Nanobody replacements against ribosomal protein uL6

The target is large ribosomal subunit protein uL6.

Target sequence: MSRIGKLPIPVPNGVEVKIGTDVVEVKGPKGSLSTPVCSLLQYEQADGHVVLTRIEDDRVTRAQHGLRRSLLSNCIDGVTKGFSKALEVIGVGYRVAVKGNIIELQVGYSHPVLVELPEGLKATVEGQVLTISGIDKELVGEMAARIRRIRKPEPYKGKGIKYATETIRRKVGKSGGKK

Starting nanobody, numbered sequentially along the chain: EVKLVESGGGLVQPGGSLRLSCAASGFTSTPWYMGWYRQTPGKQRDLVADIDAAGFKIYGDSVKGRFTISRDNTKNTVYLQMNSLKPEDTAVYYCAAVASRYTDELYWGQGTQVTVSS

Predicted starting complex, target first:
């Protein structure tokens, strides 16, 4: 049994958690999120906390217990603090700009690439750093990953789009690389 | 084994239309994204369009408004509807797919020729 899975999830002031039959709804200062109820778990709210209890003690239920606890915690963090992911656009002639919900990337293709952000995400640019933000952790992460793959860092000079926290391994001379 | 099979290329006059298809097989689950790139001799492959499993689409600026990407997740097939074709669209079009966001492996088809000329 995971110790993290058994720990009560604190519900901060300003956050409302509603445990329904199909979804758990989470409302807070930055918005609302929901996460599906897992039928292998019992959800209980008391004393400013939420506790998830396994119906059975098997491997599948233990895995779901940890996952669902994490997903609910992410909803709470999202509606209070929010999430962001920063990408760095590296290379001579490479540019990034944002106008409204559209990101324009000049990253070595014969034309700019246009990314229209879905509802719930914002983008900002400071220099060559693009920051994607929103309340849904998975949506922020997914969009950042999609943008990075538009021009992944190449191994020789690191030219491309990288996560701001990412270390790019570089090669001396061309060897084995393709794609 | 993973395979990507393109079809629908050919010769067309300027202003015409073509519809490309790419069927993916051998994936254990729905590919994270599928897309189209194009390449002319001596140049790198250019991103034309891609679409993820949730239906979110990205286009190159030169094709936005003229090309439409779509996918059928039940058939693991991606489509590119190409309208208002121009001579500049002449290229080999490659289907591409990524199995999940947790892997770097990119799969390619063999490519299909699109030629736009009068």
């Amino acid at each position: 049994m995971s110790r993290i899975g058994k720990l009560p999830i604190p519900v901060p002031n300003g956050v409302e958690v509603k445990i329904g039959t199909d979804v758990v709804e989470v409302k807070g200062p930055k918005g609302s999120l929901s996460t599906p109820v897992c039928s292998l778990l019992q959800y209980e709210q008391a004393d400013g906390h939420v506790v998830l209890t396994r119906i059975e003690d098997d491997r599948v239920t233990r895995a779901q217990h940890g996952l669902r606890r994490s997903l609910l915690s992410n909803c709470i963090d999202g509606v209070t603090k929010g999430f962001s992911k920063a990408l760095e656009v590296i290379g001579v002639g490479y540019r990034v700009a944002v106008k409204g919900n559209i990101i324009e990337l000049q990253v070595g293709y014969s034309h700019p690439v246009l990314v229209e952000l879905p509802e719930g995400l914002k983008a900002t640019v400071e220099g060559q750093v693009l920051t994607i933000s929103g309340i849904d952790k998975e949506l922020v992460g997914e969009m950042a990953a999609r943008i990075r793959r538009i021009r992944k860092p190449e191994p020789y000079k690191g030219k491309g789009i990288k996560y701001a926290t990412e270390t790019i391994r570089r090669k001396v001379g061309k060897s084995g690389g393709k794609k | 084994e993973v395979k990507l099979v393109e079809s629908g290329g050919g010769l067309v006059q300027p202003g015409g239309s073509l519809r490309l298809s790419c069927a993916a097989s051998g994936f254990t689950s729905t590919p994270w994204y599928m897309g189209w790139y194009r390449q002319t001799p001596g140049k790198q492959r250019d991103l034309v369009a891609d679409i993820d499993a949730a239906g979110f689409k990205i286009y190159g600026d030169s094709v936005k408004g003229r090309f439409t990407i779509s996918r059928d997740n039940t058939k693991n097939t991606v489509y590119l509807q190409m309208n208002s074709l121009k001579p500049e669209d002449t290229a080999v079009y490659y289907c591409a797919a990524v199995a999940s966001r947790y892997t770097d492996e990119l799969y390619w088809g063999q490519g299909t020729q699109v030629t736009v000329s009068s």

Every structure and every effect on binding described here comes from computation rather than measurement.

The first trial is L106K, at a CDR3 leucine that has no lasting contact with the target. Incorporating it is predicted to reduce affinity sharply. The variant has no reliable docked position, and the leucine's contacts don't explain why.

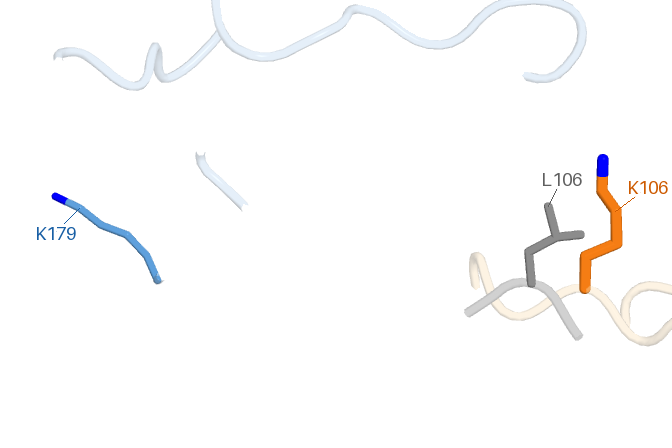
L106K with target K179, showing the old side chain in gray, the new one in orange and target residues in blue. These views use one predicted model apiece and draw its polar contacts as dashes; the text counts only contacts that most of the models share.

Trial 2 is D104T, at a CDR3 aspartate that forms a salt bridge with target R149. Next to the starting design, this variant is predicted to bind far worse. Its placement is uncertain too, so the lost charge pair is only a possible cause in this sequence.

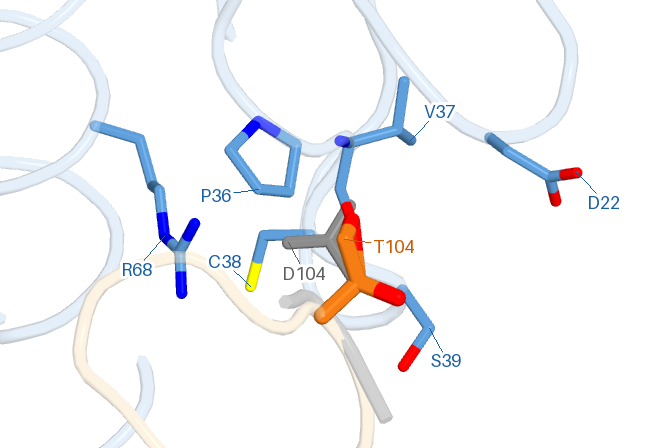
D104T with target P36, V37, C38 and R68, the old binder overlaid on the new pose.

Trial 3 is D52W+I58W+R101N. Binder D52 pairs with target R146, I58 rests on target V115, R146 and I150, and R101 pairs with target E138 and E142. The variant is a much weaker predicted binder, with no dependable pose. Two tryptophans may crowd the interface as salt bridges are removed, but the effects can't be separated.

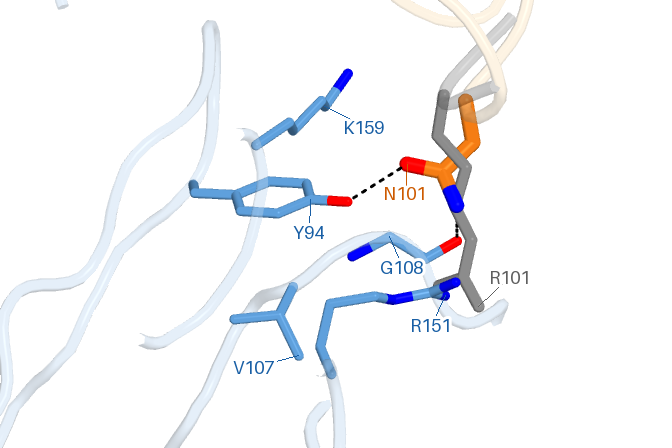
R101N with target Y94, V107, G108 and R151, the old binder overlaid on the new pose.

Trial 4 is D52A. Besides pairing with target R146, this CDR2 aspartate lies close to another negative charge, target E142. The replacement makes for a better predicted binder and becomes the best design so far. A52 only grazes E142, and binder Y33 now leans on R146. Relief from charge repulsion probably outweighs the lost salt bridge.

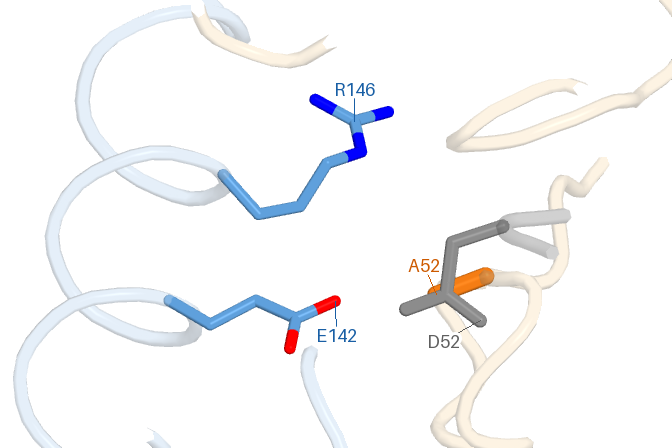
D52A with target E142 and R146.

Trial 5 is R101I in CDR3, where the arginine now pairs with target E138 and lies against G141 and E142. Modelled recognition of the target is about the same, so the arginine stays. I101 sits on target E142 and A145, suggesting that nonpolar contact with this helix can stand in for the charge pair.

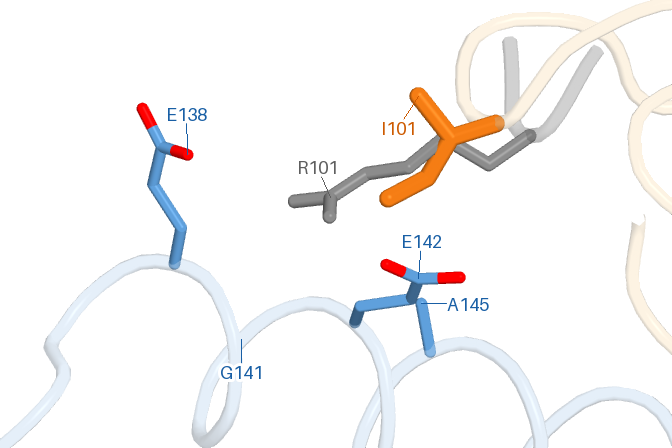
R101I with target E138, G141, E142 and A145.

Trial 6 is Y33E+Y102D+E105Y. Y33 in CDR1 touches target R146 and hydrogen bonds to R149. In CDR3, Y102 has no consistent contact and E105 just brushes target R149. Incorporating all three is predicted to boost affinity, and they are carried forward. E33 forms salt bridges with both arginines, while D102 and Y105 make no steady contact. An acid facing two positive charges is the likeliest explanation, though this trial doesn't isolate it.

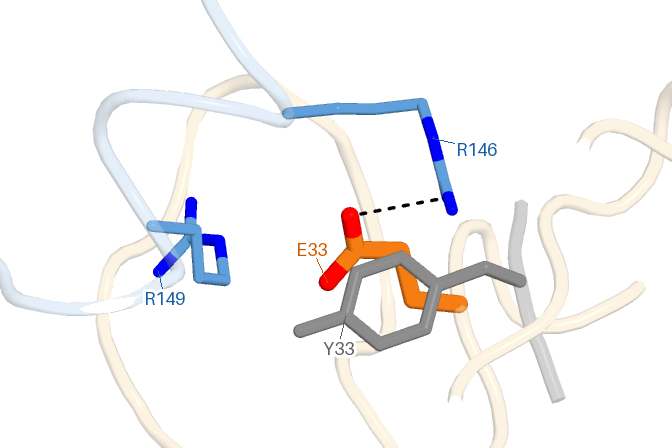
Y33E with target R146 and R149.

Trial 7 is W32Y. The CDR1 tryptophan hydrogen bonds to target E142 and covers E142, A145 and R146. Next to the best design so far, the variant is expected to bind worse, so W32 remains. Y32 bonds to the E142 backbone and touches E142, R146 and R149, but no longer A145. The larger ring may simply fit this helix face better.

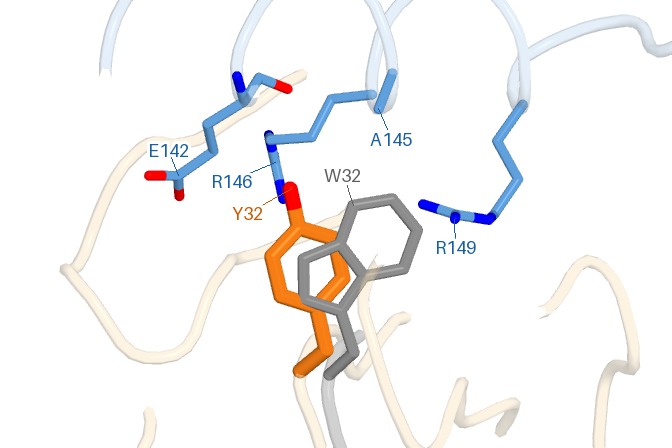
W32Y with target E142, A145, R146 and R149.

Trial 8 is Y59L, at a CDR2 residue whose backbone hydrogen bonds to that of target L114, in a strand. The variant is a slightly stronger predicted binder and is kept. Leucine makes the same backbone bond, so the contacts don't account for the small gain.

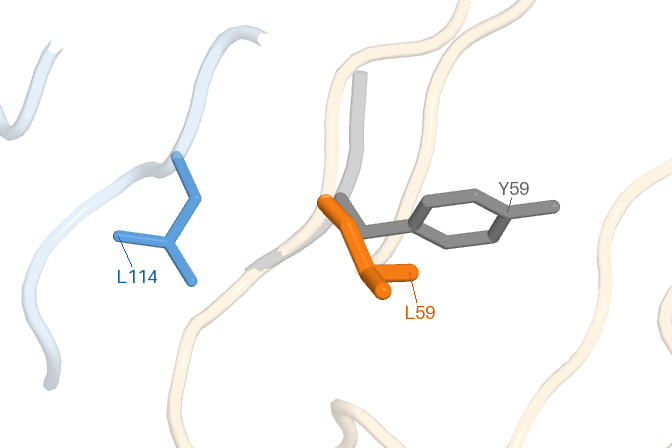
Y59L with target L114.

Trial 9, E33Y+A52D+L59Y, restores three starting residues. Binder E33 pairs with target R146 and R149, A52 touches R146, and L59 bonds to the target L114 backbone. The combination makes for a far worse predicted binder and is dropped. The backbone bond survives, but Y33 can't form salt bridges, and D52, though paired with R146, is back beside target E142. Binder W32 also loses its packing on the helix. A poorer charge match plausibly contributes.

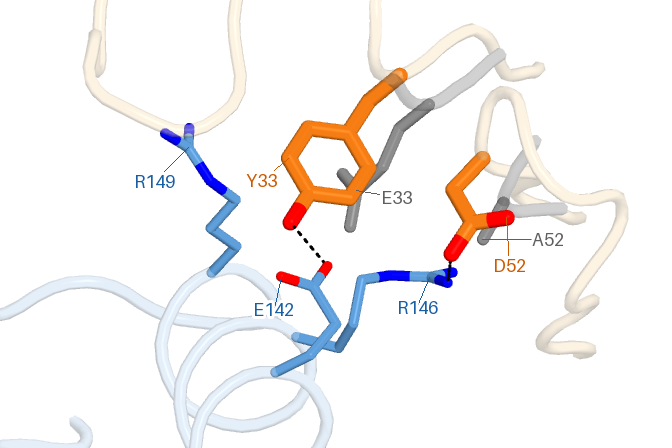
E33Y+A52D with target E142, R146 and R149.

Trial 10 is R101Y+D104Q. At this stage binder R101 pairs with target E138 and E142 and touches G141 and A145, while binder D104 pairs with target K152. Predicted recognition is slightly better, and both replacements join the best design so far. Y101 lies against target G141, E142 and A145, Q104 makes only glancing contact, and binder K57 gains a backbone bond to target E116. The old salt bridges seem dispensable here, perhaps because ring packing compensates.

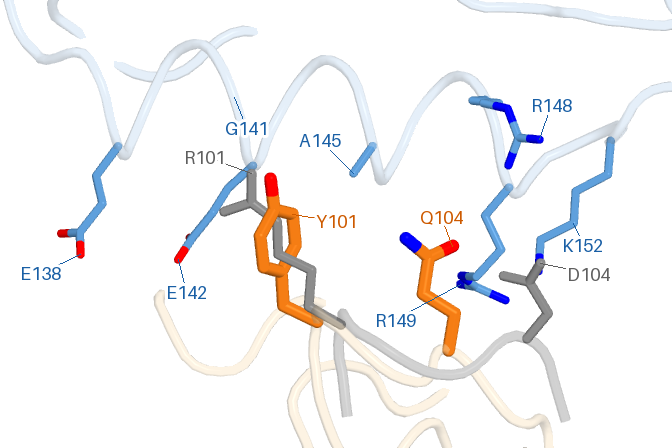
R101Y+D104Q with target E138, G141, E142, A145, R149 and K152.

Trial 11 is I58V, trimming the CDR2 side chain that sits on target V115, R146 and I150. Incorporating it is predicted to leave affinity about the same, and isoleucine stays. V58 loses R146 but still reaches V115 and I150, which suggests that those two hydrophobic contacts are the more important ones.

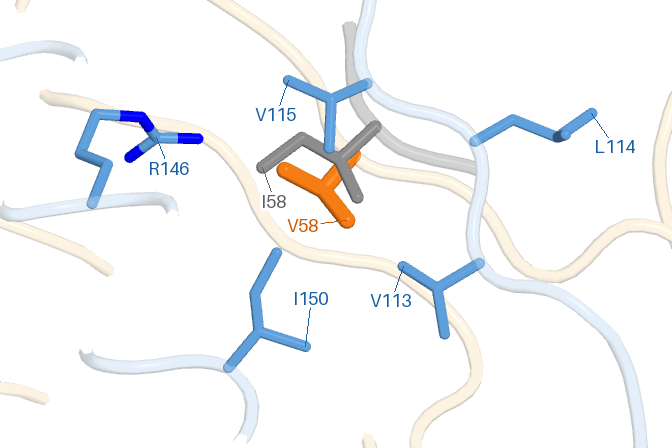
I58V with target V115, R146 and I150.

Trial 12 is E33Y alone, removing the glutamate that bridges target R146 and R149. Next to the best design so far, the variant is predicted to bind worse and is set aside. Y33 touches both arginines and hydrogen bonds to R149, but the charge pairs are gone, as is the one between binder D50 and R149. This single change supports the idea that negative charge at position 33 helped in trial 6.

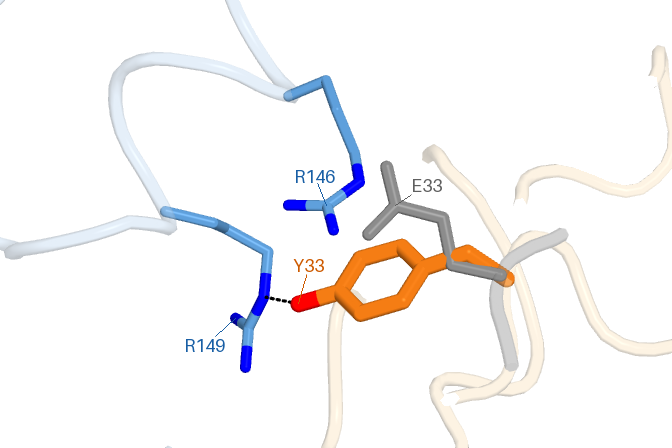
E33Y with target R146 and R149.

Trial 13 is L59Y+Q104D. Binder L59 has its backbone bond to target L114, and Q104 skims target A145, R149 and K152. The variant is a weaker predicted binder and isn't kept. Y59 retains the bond, and D104 pairs with target R148 and contacts K152. However, binder K57 loses its backbone pairing with target E116, and binder D50 its bridge to R149. Those losses may outweigh the new salt bridge.

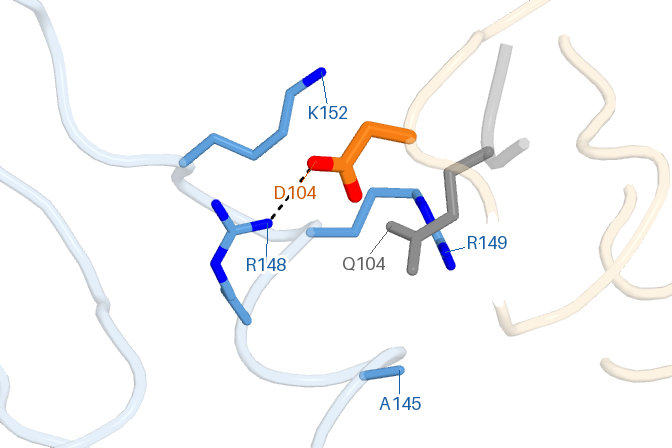
Q104D with target A145, R148, R149 and K152.

Trial 14 is A52P+Y101R+Q104D. Binder A52 touches target R146, Y101 covers target G141, E142 and A145, and Q104 has only light contact. Together these make for a much worse predicted binder, and none is adopted. P52 still touches R146, R101 pairs with target E138, and D104 with target R149 and K152, but the binder shifts and its D50 loses the bridge to R146. Proline might distort CDR2, although it isn't tested alone.

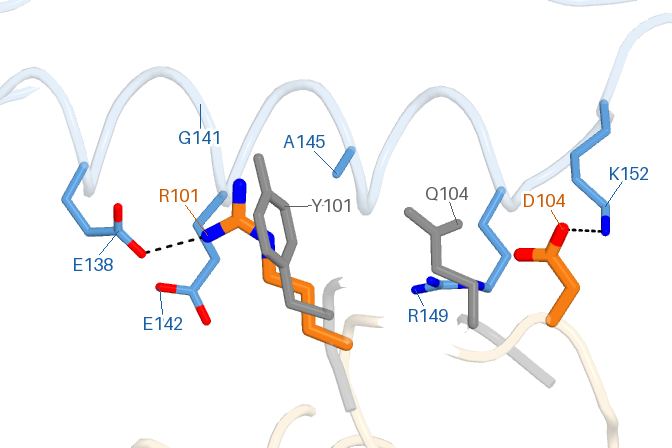
Y101R+Q104D with target E138, E142, A145, R149 and K152.

Trial 15 is I58V+L59S+Q104M. Binder I58 rests on target V115, R146 and I150, L59 bonds to target L114, and Q104 hardly reaches the target. Computed recognition is far poorer, so the design stays as it was. V58 keeps V115 and I150, S59 keeps its bond, and M104 lies on target R149, while binder K57 loses its backbone pairing with target E116. Since I58V alone was tolerated, suspicion falls on the other two replacements or on the combination.

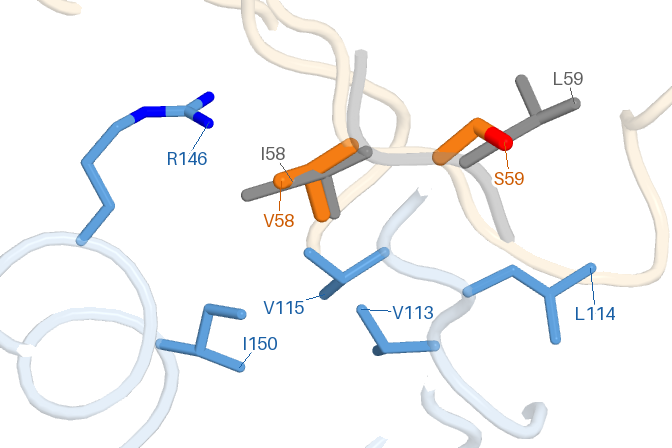
I58V+L59S with target L114, V115, R146 and I150.

Trial 16 is E33Y+Y101I, changing the acid paired with target R146 and R149 and the ring over target G141, E142 and A145. Incorporating both is predicted to reduce affinity, and neither is kept. Y33 again touches the arginines without salt bridges, and I101 reaches E142 and A145 but not G141. E33Y alone also did worse, so the isoleucine need not be responsible.

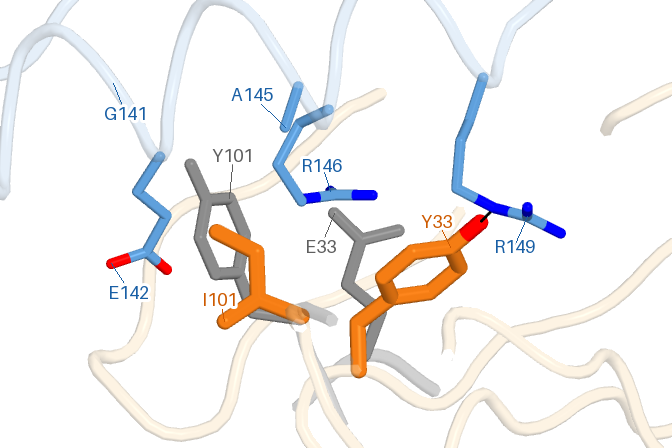
E33Y+Y101I with target G141, E142, A145, R146 and R149.

Trial 17 is Q104D alone, at the glutamine that brushes target A145, R149 and K152. Next to the best design so far, the variant is predicted to bind about equally well, and Q104 stays. D104 pairs with target R148 and contacts K152, but binder W32 loses packing and binder D50 loses its bridge to R149, so the effects may cancel. This points to L59Y, alone or in combination, as the liability in trial 13.

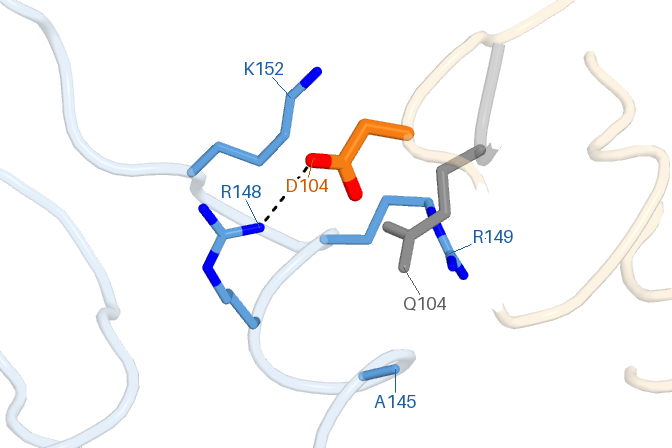
Q104D with target A145, R148, R149 and K152.

Trial 18 is I58F+Q104L, changing the isoleucine on target V115, R146 and I150 along with the lightly engaged glutamine. The variant is a far weaker predicted binder and is discarded. It can't be placed on the target with confidence. As in trial 3, an aromatic ring at position 58 may be too bulky, but both trials include other replacements.

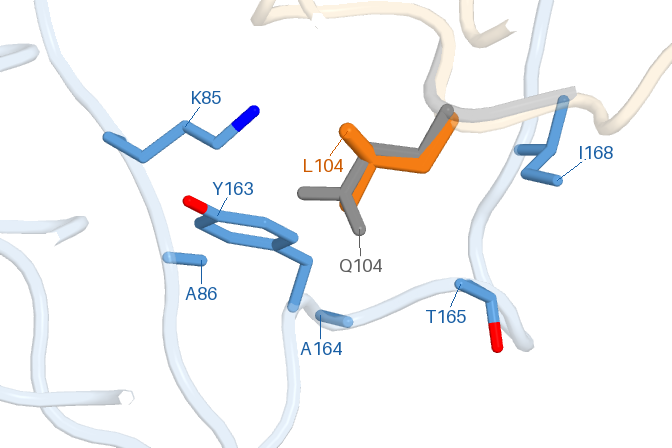
Q104L with target K85, A86, Y163 and I168, the old binder overlaid on the new pose.

The best design overall comes from trial 10 and carries Y33E+D52A+Y59L+R101Y+Y102D+D104Q+E105Y. It is predicted to bind far better than the starting nanobody, with a confidently modelled interface.

Final sequence: EVKLVESGGGLVQPGGSLRLSCAASGFTSTPWEMGWYRQTPGKQRDLVADIAAAGFKILGDSVKGRFTISRDNTKNTVYLQMNSLKPEDTAVYYCAAVASYDTQYLYWGQGTQVTVSS

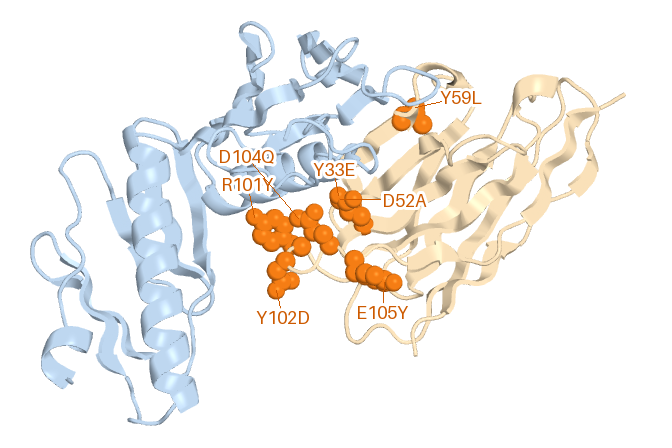
The final complex, with the target in pale blue, the binder in pale orange and side chains that differ from the start as orange spheres.

The predictions favor a binder whose acids meet target R146 and R149 without approaching target E142. Binder E33 and D50 each pair with both arginines, while position 52 does better with a small, neutral alanine than with aspartate. Along the same target helix, tryptophan is preferred to tyrosine at binder position 32, and V98 touches R149. Position 101 seems to need a side chain that can lie against target E142 and its neighbors, and it needn't be charged. Position 104 accepts glutamine or aspartate in the final design.

The rest of the modelled interface follows a target strand and the loop before it. Binder K57, L59 and D61 make backbone bonds to target E116, L114 and P112, with leucine slightly favored over tyrosine at 59. Position 58 suits a branched aliphatic residue, isoleucine or valine, against target V115 and I150. Binder F56 touches target P118, and framework D46 and L47 contact the target between Y109 and V113, though none of these three was varied.

The predictions argue against giving up E33, and against L106K and D104T, at least in the starting sequence. Aromatics at 58, tryptophan or proline at 52 and serine at 59 also deserve caution, with the caveat that each appeared only alongside other replacements.